# Fitting an antibody to a ferredoxin's charged loops

How does an antibody hold a surface where acidic and basic side chains sit side by side, interrupted by prolines and exposed hydrophobic groups? A charge that suits one neighbour may repel the next. That was the problem posed by this site on the ferredoxin subunit of the bifunctional 3-phenylpropionate/cinnamic acid dioxygenase from Actinomycetes.

The target sequence: MIELCPLGDLVAGTVTRVAPPGLPAALALVRIGDRVFCIDDTCSHETASLSDGWLAGYQIECPLHESRFDLRTGAPDCPPARRPVRVYDVVVVNGMVCVEAEGTA

The starting antibody Fv: VH: QVQLQQSGSEMARPGASVKLPCKASGDISLSPFIHWVKQRHGHGPEWIGNISLNNGVTNYAEKFKNKVTLTVDRSSRTVYMHLSRLTSEDSAVYYCTRRNPELNTTYWGQGTSLTVSS VL: DILMTQTPLSLPVSLGDQASISCRSSQNVVDDLGINWLEWYLQRPGQSPKLLIYKASNRASGVPDRFSGSGSGTDFTLKISRVEAEDLGIYYCFQMLEYPRTFGGGTKLEIK

Structure prediction before any mutation:
Amino acid sequence: MIELCPLGDLVAGTVTRVAPPGLPAALALVRIGDRVFCIDDTCSHETASLSDGWLAGYQIECPLHESRFDLRTGAPDCPPARRPVRVYDVVVVNGMVCVEAEGTA
Amino acid sequence: QVQLQQSGSEMARPGASVKLPCKASGDISLSPFIHWVKQRHGHGPEWIGNISLNNGVTNYAEKFKNKVTLTVDRSSRTVYMHLSRLTSEDSAVYYCTRRNPELNTTYWGQGTSLTVSS
Amino acid sequence: DILMTQTPLSLPVSLGDQASISCRSSQNVVDDLGINWLEWYLQRPGQSPKLLIYKASNRASGVPDRFSGSGSGTDFTLKISRVEAEDLGIYYCFQMLEYPRTFGGGTKLEIK
């Protein structure tokens, strides 16, 4: 269980980047209503940061290429991305947003 | 309703430059990327590249990198394709396109016919 | 760049015939999720191309069921079970797996 940030730091409708020391790469956090989603921040096509992209429903659009990633599955909606980004199971413990050390798809 | 509005015809002389507009309408559920396609008479279409309405980021096919520059006026939601050092090989219909990922479809403008002649 | 090769270049038919058009890509157009990013377009004279088939085998909205797409990887086929006059024109396959996105050279469906 890795602590990422306080829940209060997540502004609804925005993508928040965190870089926890326990993981090899940064994560993108999104709050939609009462739910928090967490995926790898790096686009699976190139080294673009998804936190610099746009939220559309349950998808984040890559800022460089025409690919959107589903927050729930990590799956891209079209190329040039060819594979999902990792999705992390989020829990909120004592007001802190936390994930397991390994993501799942 | 998605609309991609292009000019109908453009004329230019060899060596000149031209700027072809594509005005996009439609909601945020559509892809922000506007793609351009060249089709010479009697030939298949060729993908030129794209530009994002959101941030102006471009991607070009290598063949077109030294011929084409894409720009966006975000306030009018109009993309411009700039063609330079025109030759007769640039005479073609130029389409702009925009994807609707929810419907798995692509909208095409009506095309701009560019004629380069002396 | 992924080269898209269509055969035949010209396909003369009578109305009511079955038609079959082949498209071969120089590389796989499949993503890691198993989706084939191959589309078929029809361009009638004087018109923009119109999407017929997406993801190799799915008919676009409003496309009659006489059109079917099949294939995977590098080999794809478009079939028209009974050709109608509105089906005449030039057919293009198109890959969108990677940039540059590329079209086939076209197959002209025309009356004998």
């Amino acid at each position: 269980m890795i602590e990422l940030c306080p829940l209060g730091d997540l502004v609804a409708g925005t993508v928040t980047r965190v870089a926890p020391p326990g993981l090899p790469a940064a994560l993108a956090l999104v709050r939609i209503g009462d739910r928090v989603f967490c995926i790898d921040d790096t686009c699976s096509h190139e080294t673009a940061s998804l936190s610099d992209g746009w939220l559309a429903g349950y998808q984040i659009e890559c800022p460089l290429h025409e690919s959107r990633f589903d927050l729930r599955t990590g799956a891209p909606d079209c190329p040039p991305a060819r594979r999902p980004v990792r999705v992390y199971d989020v829990v909120v413990v004592n007001g802190m947003v936390c994930v397991e050390a390994e993501g799942t798809a | 309703q998605v609309q991609l509005q292009q000019s109908g015809s453009e004329m230019a002389r060899p060596g000149a430059s031209v700027k072809l507009p594509c005005k996009a309408s439609g909601d945020i559920s559509l892809s922000p990327f506007i793609h351009w396609v060249k089709q010479r008479h009697g030939h298949g279409p060729e993908w030129i590249g794209n530009i994002s309405l959101n941030n102006g980021v471009t991607n070009y096919a290598e063949k077109f990198k030294n011929k084409v520059t894409l720009t966006v006026d975000r306030s009018s939601r109009t993309v411009y394709m700039h063609l330079s050092r025109l030759t007769s090989e640039d005479s073609a219909v130029y389409y702009c396109t925009r994807r609707n990922p929810e419907l798995n479809t692509t909208y095409w403008g009506q095309g701009t016919s560019l004629t380069v002649s002396s | 760049d992924i080269l898209m090769t269509q055969t035949p270049l010209s396909l003369p038919v009578s109305l009511g015939d079955q038609a079959s058009i082949s498209c071969r890509s120089s590389q796989n157009v499949v993503d890691d999720l198993g989706i084939n990013w191959l589309e078929w377009y029809l361009q009638r004279p004087g018109q923009s191309p119109k999407l017929l088939i997406y993801k190799a085998s799915n008919r676009a909205s409003g496309v009659p069921d006489r059109f079917s797409g099949s294939g995977s990887g590098t080999d794809f086929t478009l079939k028209i079970s009974r050709v109608e006059a509105e089906d005449l024109g030039i057919y293009y396959c198109f890959q969108m797996l990677e940039y540059p996105r590329t079209f086939g050279g076209g197959t002209k469906l025309e009356i004998k």

HC and LC mark the antibody's heavy and light chains, and residues without either label belong to the target. Numbering is sequential along each chain, rather than by an antibody scheme. All structures and outcomes here were predicted by a model, and none was tested experimentally.

## 1. HC Ser29Gly

According to the model, HC Ser29Gly left binding about the same. In CDR-H1, the serine's backbone had hydrogen-bonded to Arg68, which glycine only grazed. That bond apparently mattered little, and the starting design was kept.

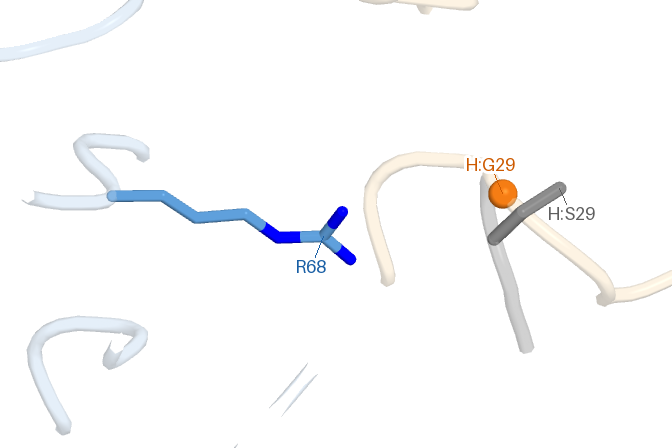
HC Ser29Gly near Arg68, with the old side chain gray, the new residue orange and the target blue. These views use one predicted model apiece and draw its polar contacts as dashes; a bond that most other predictions lack is treated as absent in the text.

## 2. HC Ile28Val

With HC Ile28Val, the complex was predicted to form about as readily. This CDR-H1 isoleucine had no lasting contact with the target, and valine merely brushed Arg68, so little seemed at stake. Isoleucine stayed.

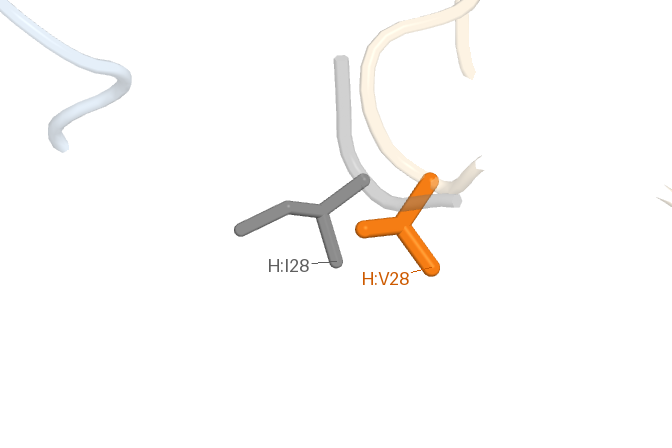
HC Ile28Val, with no target residue near enough to draw.

## 3. LC Trp37Gln

For LC Trp37Gln, predicted binding deteriorated sharply. The CDR-L1 tryptophan had rested against Asp77, Cys78 and Pro79. The mutant could not be placed reliably on the target, so its contacts were unknown, but losing that broad ring was a plausible cause. Tryptophan was retained.

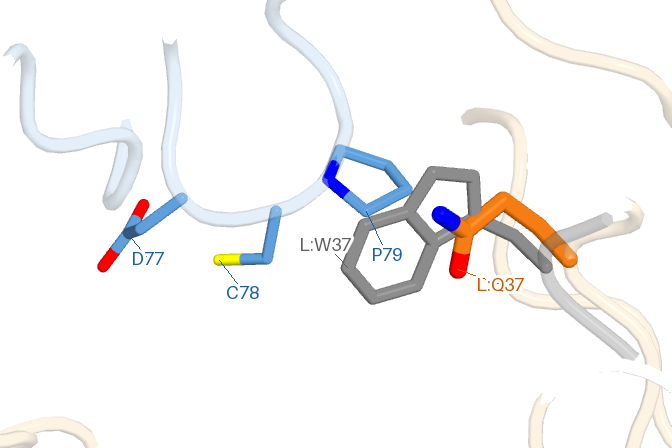
LC Trp37Gln with target Asp77, Cys78 and Pro79.

## 4. LC Asp32Asn

Versus the best design so far, the LC Asp32Asn mutant was predicted to be the weaker binder, and it was dropped. This CDR-L1 position kept its main-chain hydrogen bond with Arg82 and still lay against Arg82 and Arg83, while LC Leu33 gained contact with Pro76. The likely cost was removing a negative charge beside the arginines.

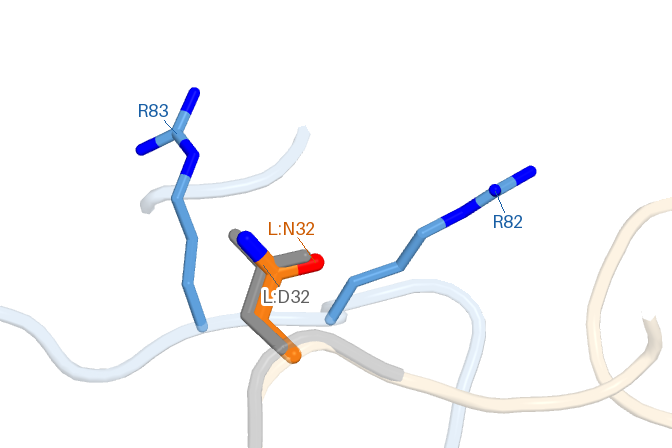
LC Asp32Asn beside target Arg82 and Arg83.

## 5. LC Leu33Phe

When LC Leu33Phe was introduced, modelled binding weakened. The CDR-L1 leucine had touched Pro84, and phenylalanine reached Ala75 and Pro76 as well. Those wider contacts did not explain the decline, and leucine stayed.

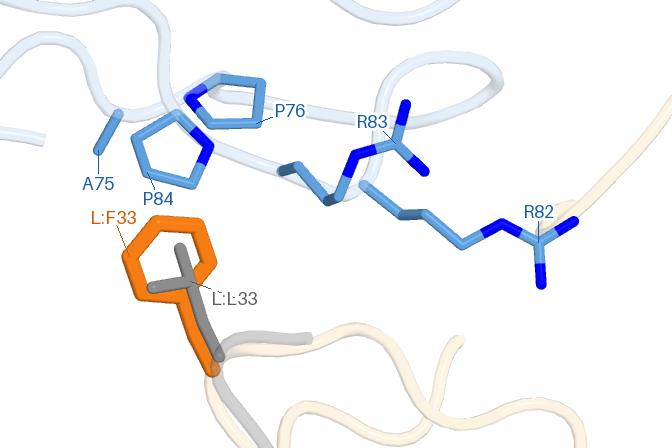
LC Leu33Phe near target Ala75, Pro76 and Pro84.

## 6. LC Leu97Trp

The LC Leu97Trp form was predicted to grip less tightly and was set aside. In CDR-L3, tryptophan preserved leucine's packing against Arg82 and added a backbone hydrogen bond to it. However, LC Asp32 lost its hold on Arg82, and LC Arg101 lost its salt bridge to Glu66. The bulky ring may have unsettled its surroundings.

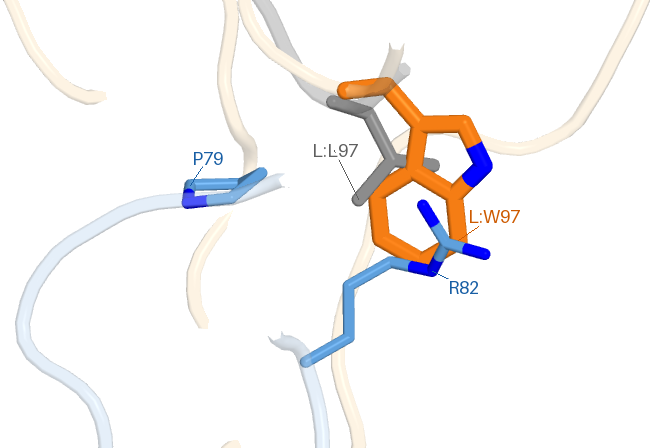
LC Leu97Trp with target Pro79 and Arg82.

## 7. HC Pro32Asn

According to the model, HC Pro32Asn increased binding, giving a new best design so far. The CDR-H1 proline had simply leaned on Glu61, whereas asparagine also hydrogen-bonded to it through both backbone and side chain. Proline has no backbone NH, so the mutation probably helped by offering donors to this acidic residue. Elsewhere, HC Arg99 gained a salt bridge with Asp77.

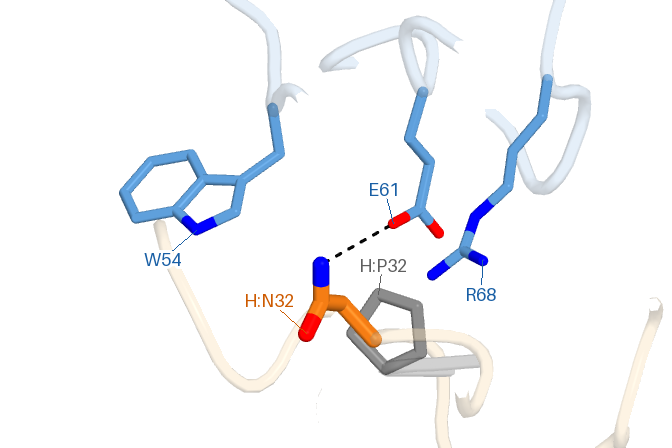
HC Pro32Asn among target Trp54, Glu61 and Arg68.

## 8. LC Asp31His

With LC Asp31His, the complex was expected to form far less readily, so aspartate remained. The CDR-L1 histidine still lay against Arg82 and added hydrogen bonds to the backbones of Ala81 and Arg82. Yet LC Asp32 lost its main-chain bond to Arg82, and LC Met96 left Cys78. The new bonds apparently could not repay those losses and the missing negative charge.

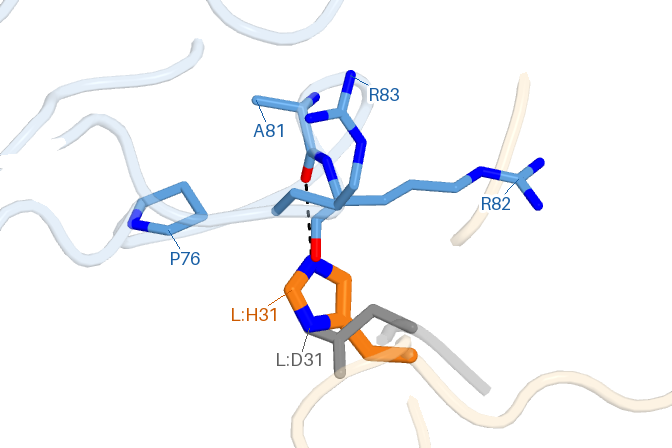
LC Asp31His near target Ala81, Arg82 and Arg83.

## 9. HC Ser31Thr

For HC Ser31Thr, predicted binding persisted essentially unchanged. Threonine preserved the hydroxyl at this CDR-H1 position, along with the hydrogen bond and packing to Glu66. HC Ser29 let go of Arg68, and LC Met96 of Cys78, without evident cost. Serine was kept.

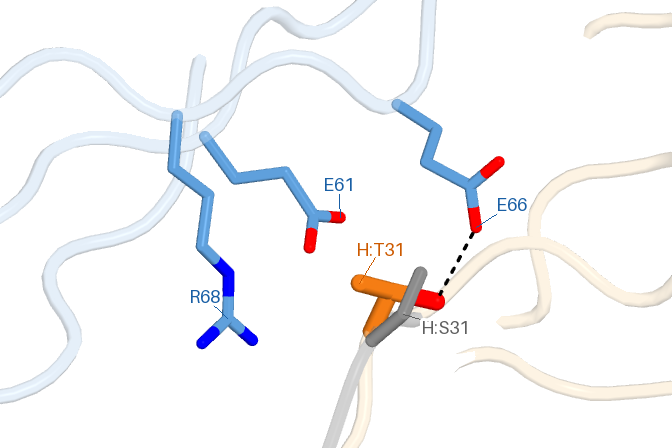
HC Ser31Thr with target Glu61, Glu66 and Arg68.

## 10. LC Asp32Ser

Against the best design so far, the LC Asp32Ser mutant was modelled as much the weaker binder and was discarded. Serine retained the main-chain bond with Arg82 and the contact with Arg83, but exchanged packing on Arg82 for another hydrogen bond to its backbone. As with asparagine, the lost charge seemed important, and serine's shorter reach may have deepened the penalty.

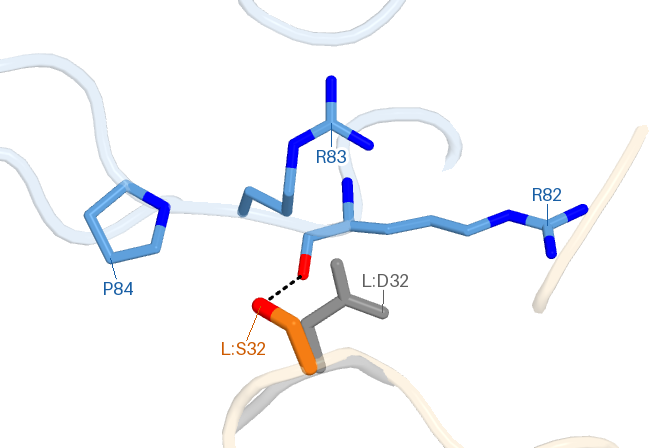
LC Asp32Ser beside target Arg82, Arg83 and Pro84.

## 11. HC Ser29Asp

When HC Ser29Asp was introduced, computed binding hardly moved. Aspartate made the same backbone hydrogen bond to Arg68 and formed no salt bridge. Together with glycine, it suggested that the side chain here mattered little. Serine stayed.

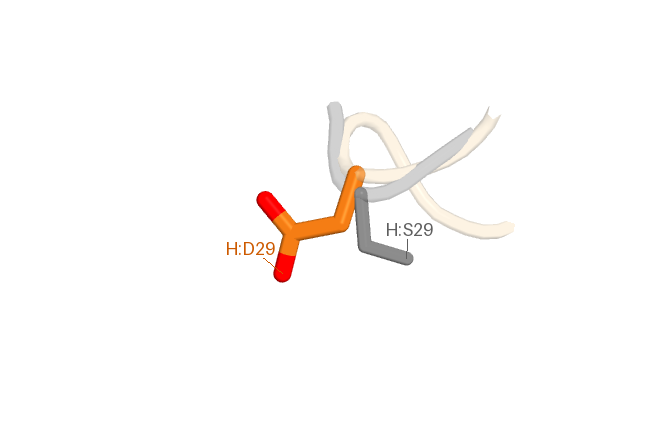
HC Ser29Asp, with no target residue within drawing range.

## 12. HC Phe33Ser

The HC Phe33Ser form was predicted to grip about as tightly. The CDR-H1 ring had covered Glu61, Leu64, His65 and Glu66, while serine reached only Glu66. HC Ser29 and HC Asn32 also lost their backbone bonds to the target, and HC Ser31 its packing on Glu66. The contacts did not explain this tolerance, and phenylalanine was retained.

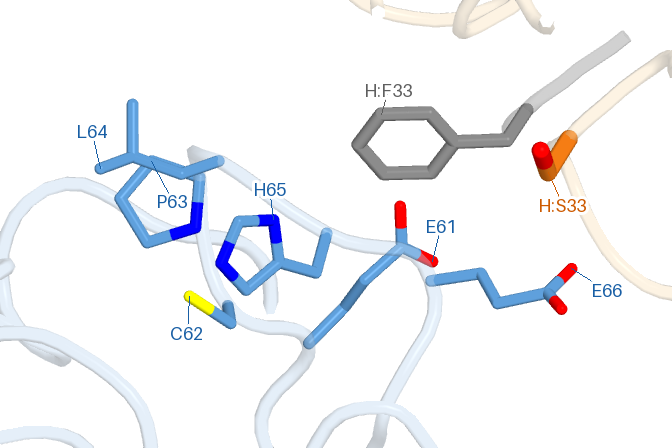
HC Phe33Ser facing target Glu61, Leu64, His65 and Glu66.

## 13. LC Leu97Ser

In the model, LC Leu97Ser decreased binding. Leucine had rested on Arg82, but serine only skimmed Pro79, Pro80 and Arg82. It was probably too small and polar to replace that packing, even though LC Tyr99 gained a hydrogen bond to the Glu66 backbone. The mutation was dropped.

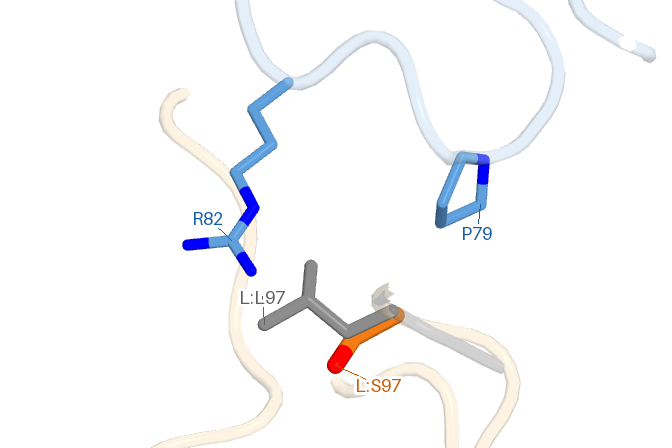
LC Leu97Ser with target Pro79 and Arg82.

## 14. LC Leu97Gln

With LC Leu97Gln, the complex was predicted to form less readily, and leucine again stayed. Despite its length, glutamine made only glancing contact with Pro79, Pro80 and Arg82. Taken with tryptophan and serine, this suggested that a medium-sized aliphatic side chain fitted best against Arg82.

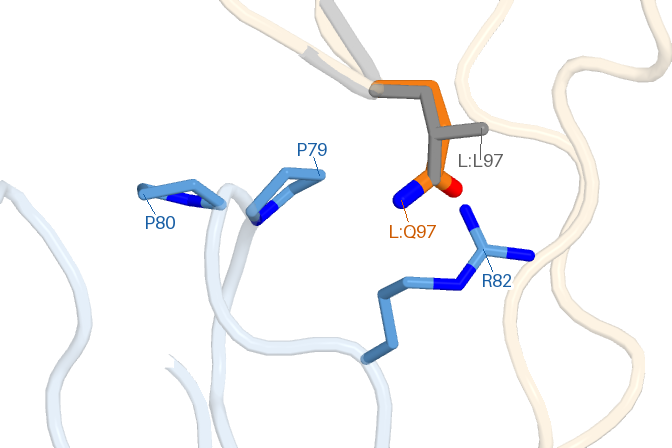
LC Leu97Gln near target Pro79, Pro80 and Arg82.

## 15. LC Trp37Asp

For LC Trp37Asp, computed binding deteriorated, and the mutant was set aside. Aspartate touched Pro79 but gave up Asp77 and Cys78. HC Ser31 gained a hydrogen bond to Glu61, while heavy-chain packing around Glu61 and Glu66 thinned. As with glutamine, a smaller polar group seemed a poor substitute for the flat indole ring.

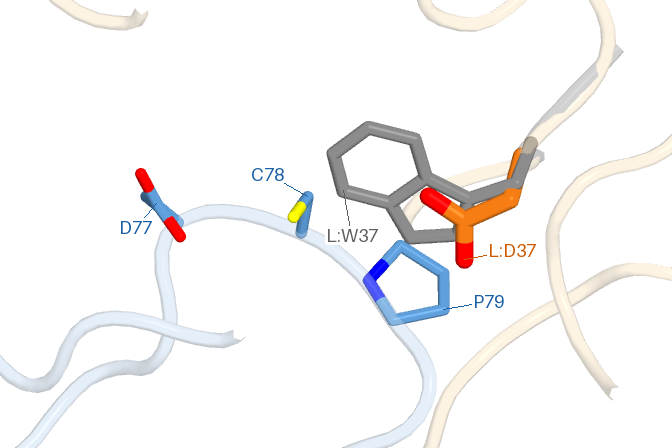
LC Trp37Asp with target Asp77, Cys78 and Pro79.

## 16. LC Met96Lys

Versus the best design so far, the LC Met96Lys mutant was predicted to be the stronger binder, and it was carried forward. The CDR-L3 methionine had lain against Cys78, whereas lysine just grazed Pro79.

Across the interface, HC Arg99 gained a salt bridge to Glu66 and a hydrogen bond to its backbone, and HC Ser31 left Glu66 to bond with Glu61. The benefit may therefore have been indirect, perhaps helped by added positive charge near the target's acidic residues.

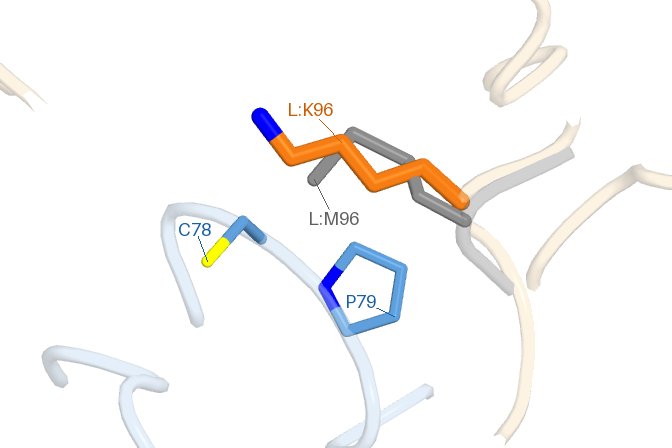
LC Met96Lys beside target Cys78 and Pro79.

## 17. HC Leu30Phe

When HC Leu30Phe was introduced, predicted binding was essentially unchanged. Both residues bonded to Arg68 through the CDR-H1 backbone, which probably made the side chain unimportant. HC Asn59 gained a hydrogen bond to His65 without clear benefit, and leucine was kept.

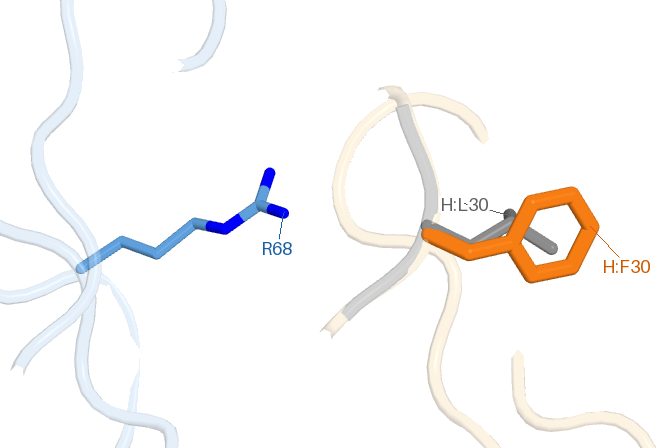
HC Leu30Phe near target Arg68.

## 18. HC Thr106Tyr

The HC Thr106Tyr form was predicted to grip more tightly and was adopted. The CDR-H3 threonine had made no persistent contact with the target, but tyrosine hydrogen-bonded to Glu66. Its longer side chain presumably carried a hydroxyl across a gap that threonine could not span.

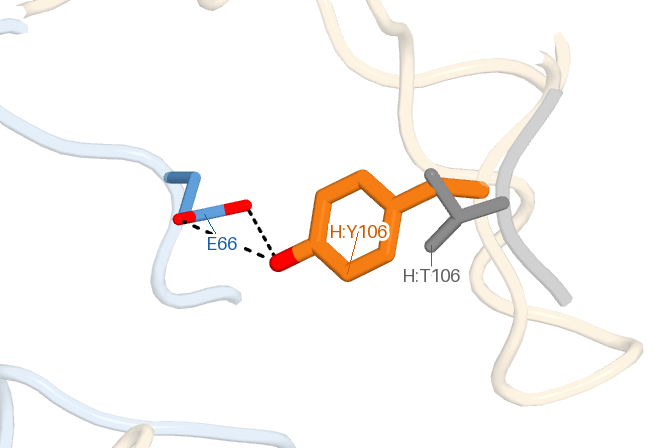
HC Thr106Tyr with target Glu66.

## What this target wanted

The best design overall combined HC Pro32Asn/Thr106Tyr with LC Met96Lys. It was predicted to bind far better than the start, and its interface was modelled with confidence.

Its sequence: VH: QVQLQQSGSEMARPGASVKLPCKASGDISLSNFIHWVKQRHGHGPEWIGNISLNNGVTNYAEKFKNKVTLTVDRSSRTVYMHLSRLTSEDSAVYYCTRRNPELNTYYWGQGTSLTVSS VL: DILMTQTPLSLPVSLGDQASISCRSSQNVVDDLGINWLEWYLQRPGQSPKLLIYKASNRASGVPDRFSGSGSGTDFTLKISRVEAEDLGIYYCFQKLEYPRTFGGGTKLEIK

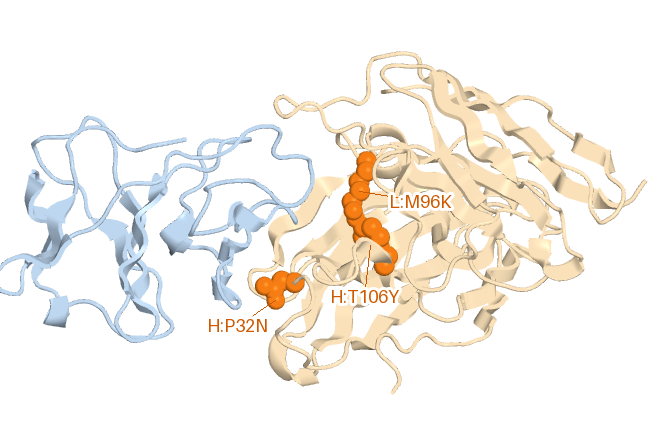
The whole final complex, with the target pale blue, the antibody pale orange, and HC Pro32Asn/Thr106Tyr and LC Met96Lys as orange spheres.

Facing the target's acidic residues, the predictions favored hydrogen-bond donors and positive charge. HC Ser31 and HC Asn32 met Glu61. HC His35, HC Arg99, HC Tyr106 and LC Arg101 converged on Glu66, with HC Arg99 also bridging to Asp77. LC Lys96, which ended up against Cys78, was favored without a salt bridge of its own.

Along the loop from Asp77 to Pro84, the predictions favored acidic LC Asp31 and LC Asp32 beside the arginines, the broad aromatic LC Trp37 over Asp77 to Pro79, and the medium-sized aliphatic LC Leu33 and LC Leu97 against Pro84 and Arg82, respectively. HC positions 28 to 31 and 33 tolerated the mutations tried.

The changes to avoid were neutralizing those light-chain aspartates, replacing the tryptophan with a smaller polar residue, enlarging either leucine, or making LC position 97 polar. In that region, extra contacts did not rescue predicted binding once charge or fit had been disturbed.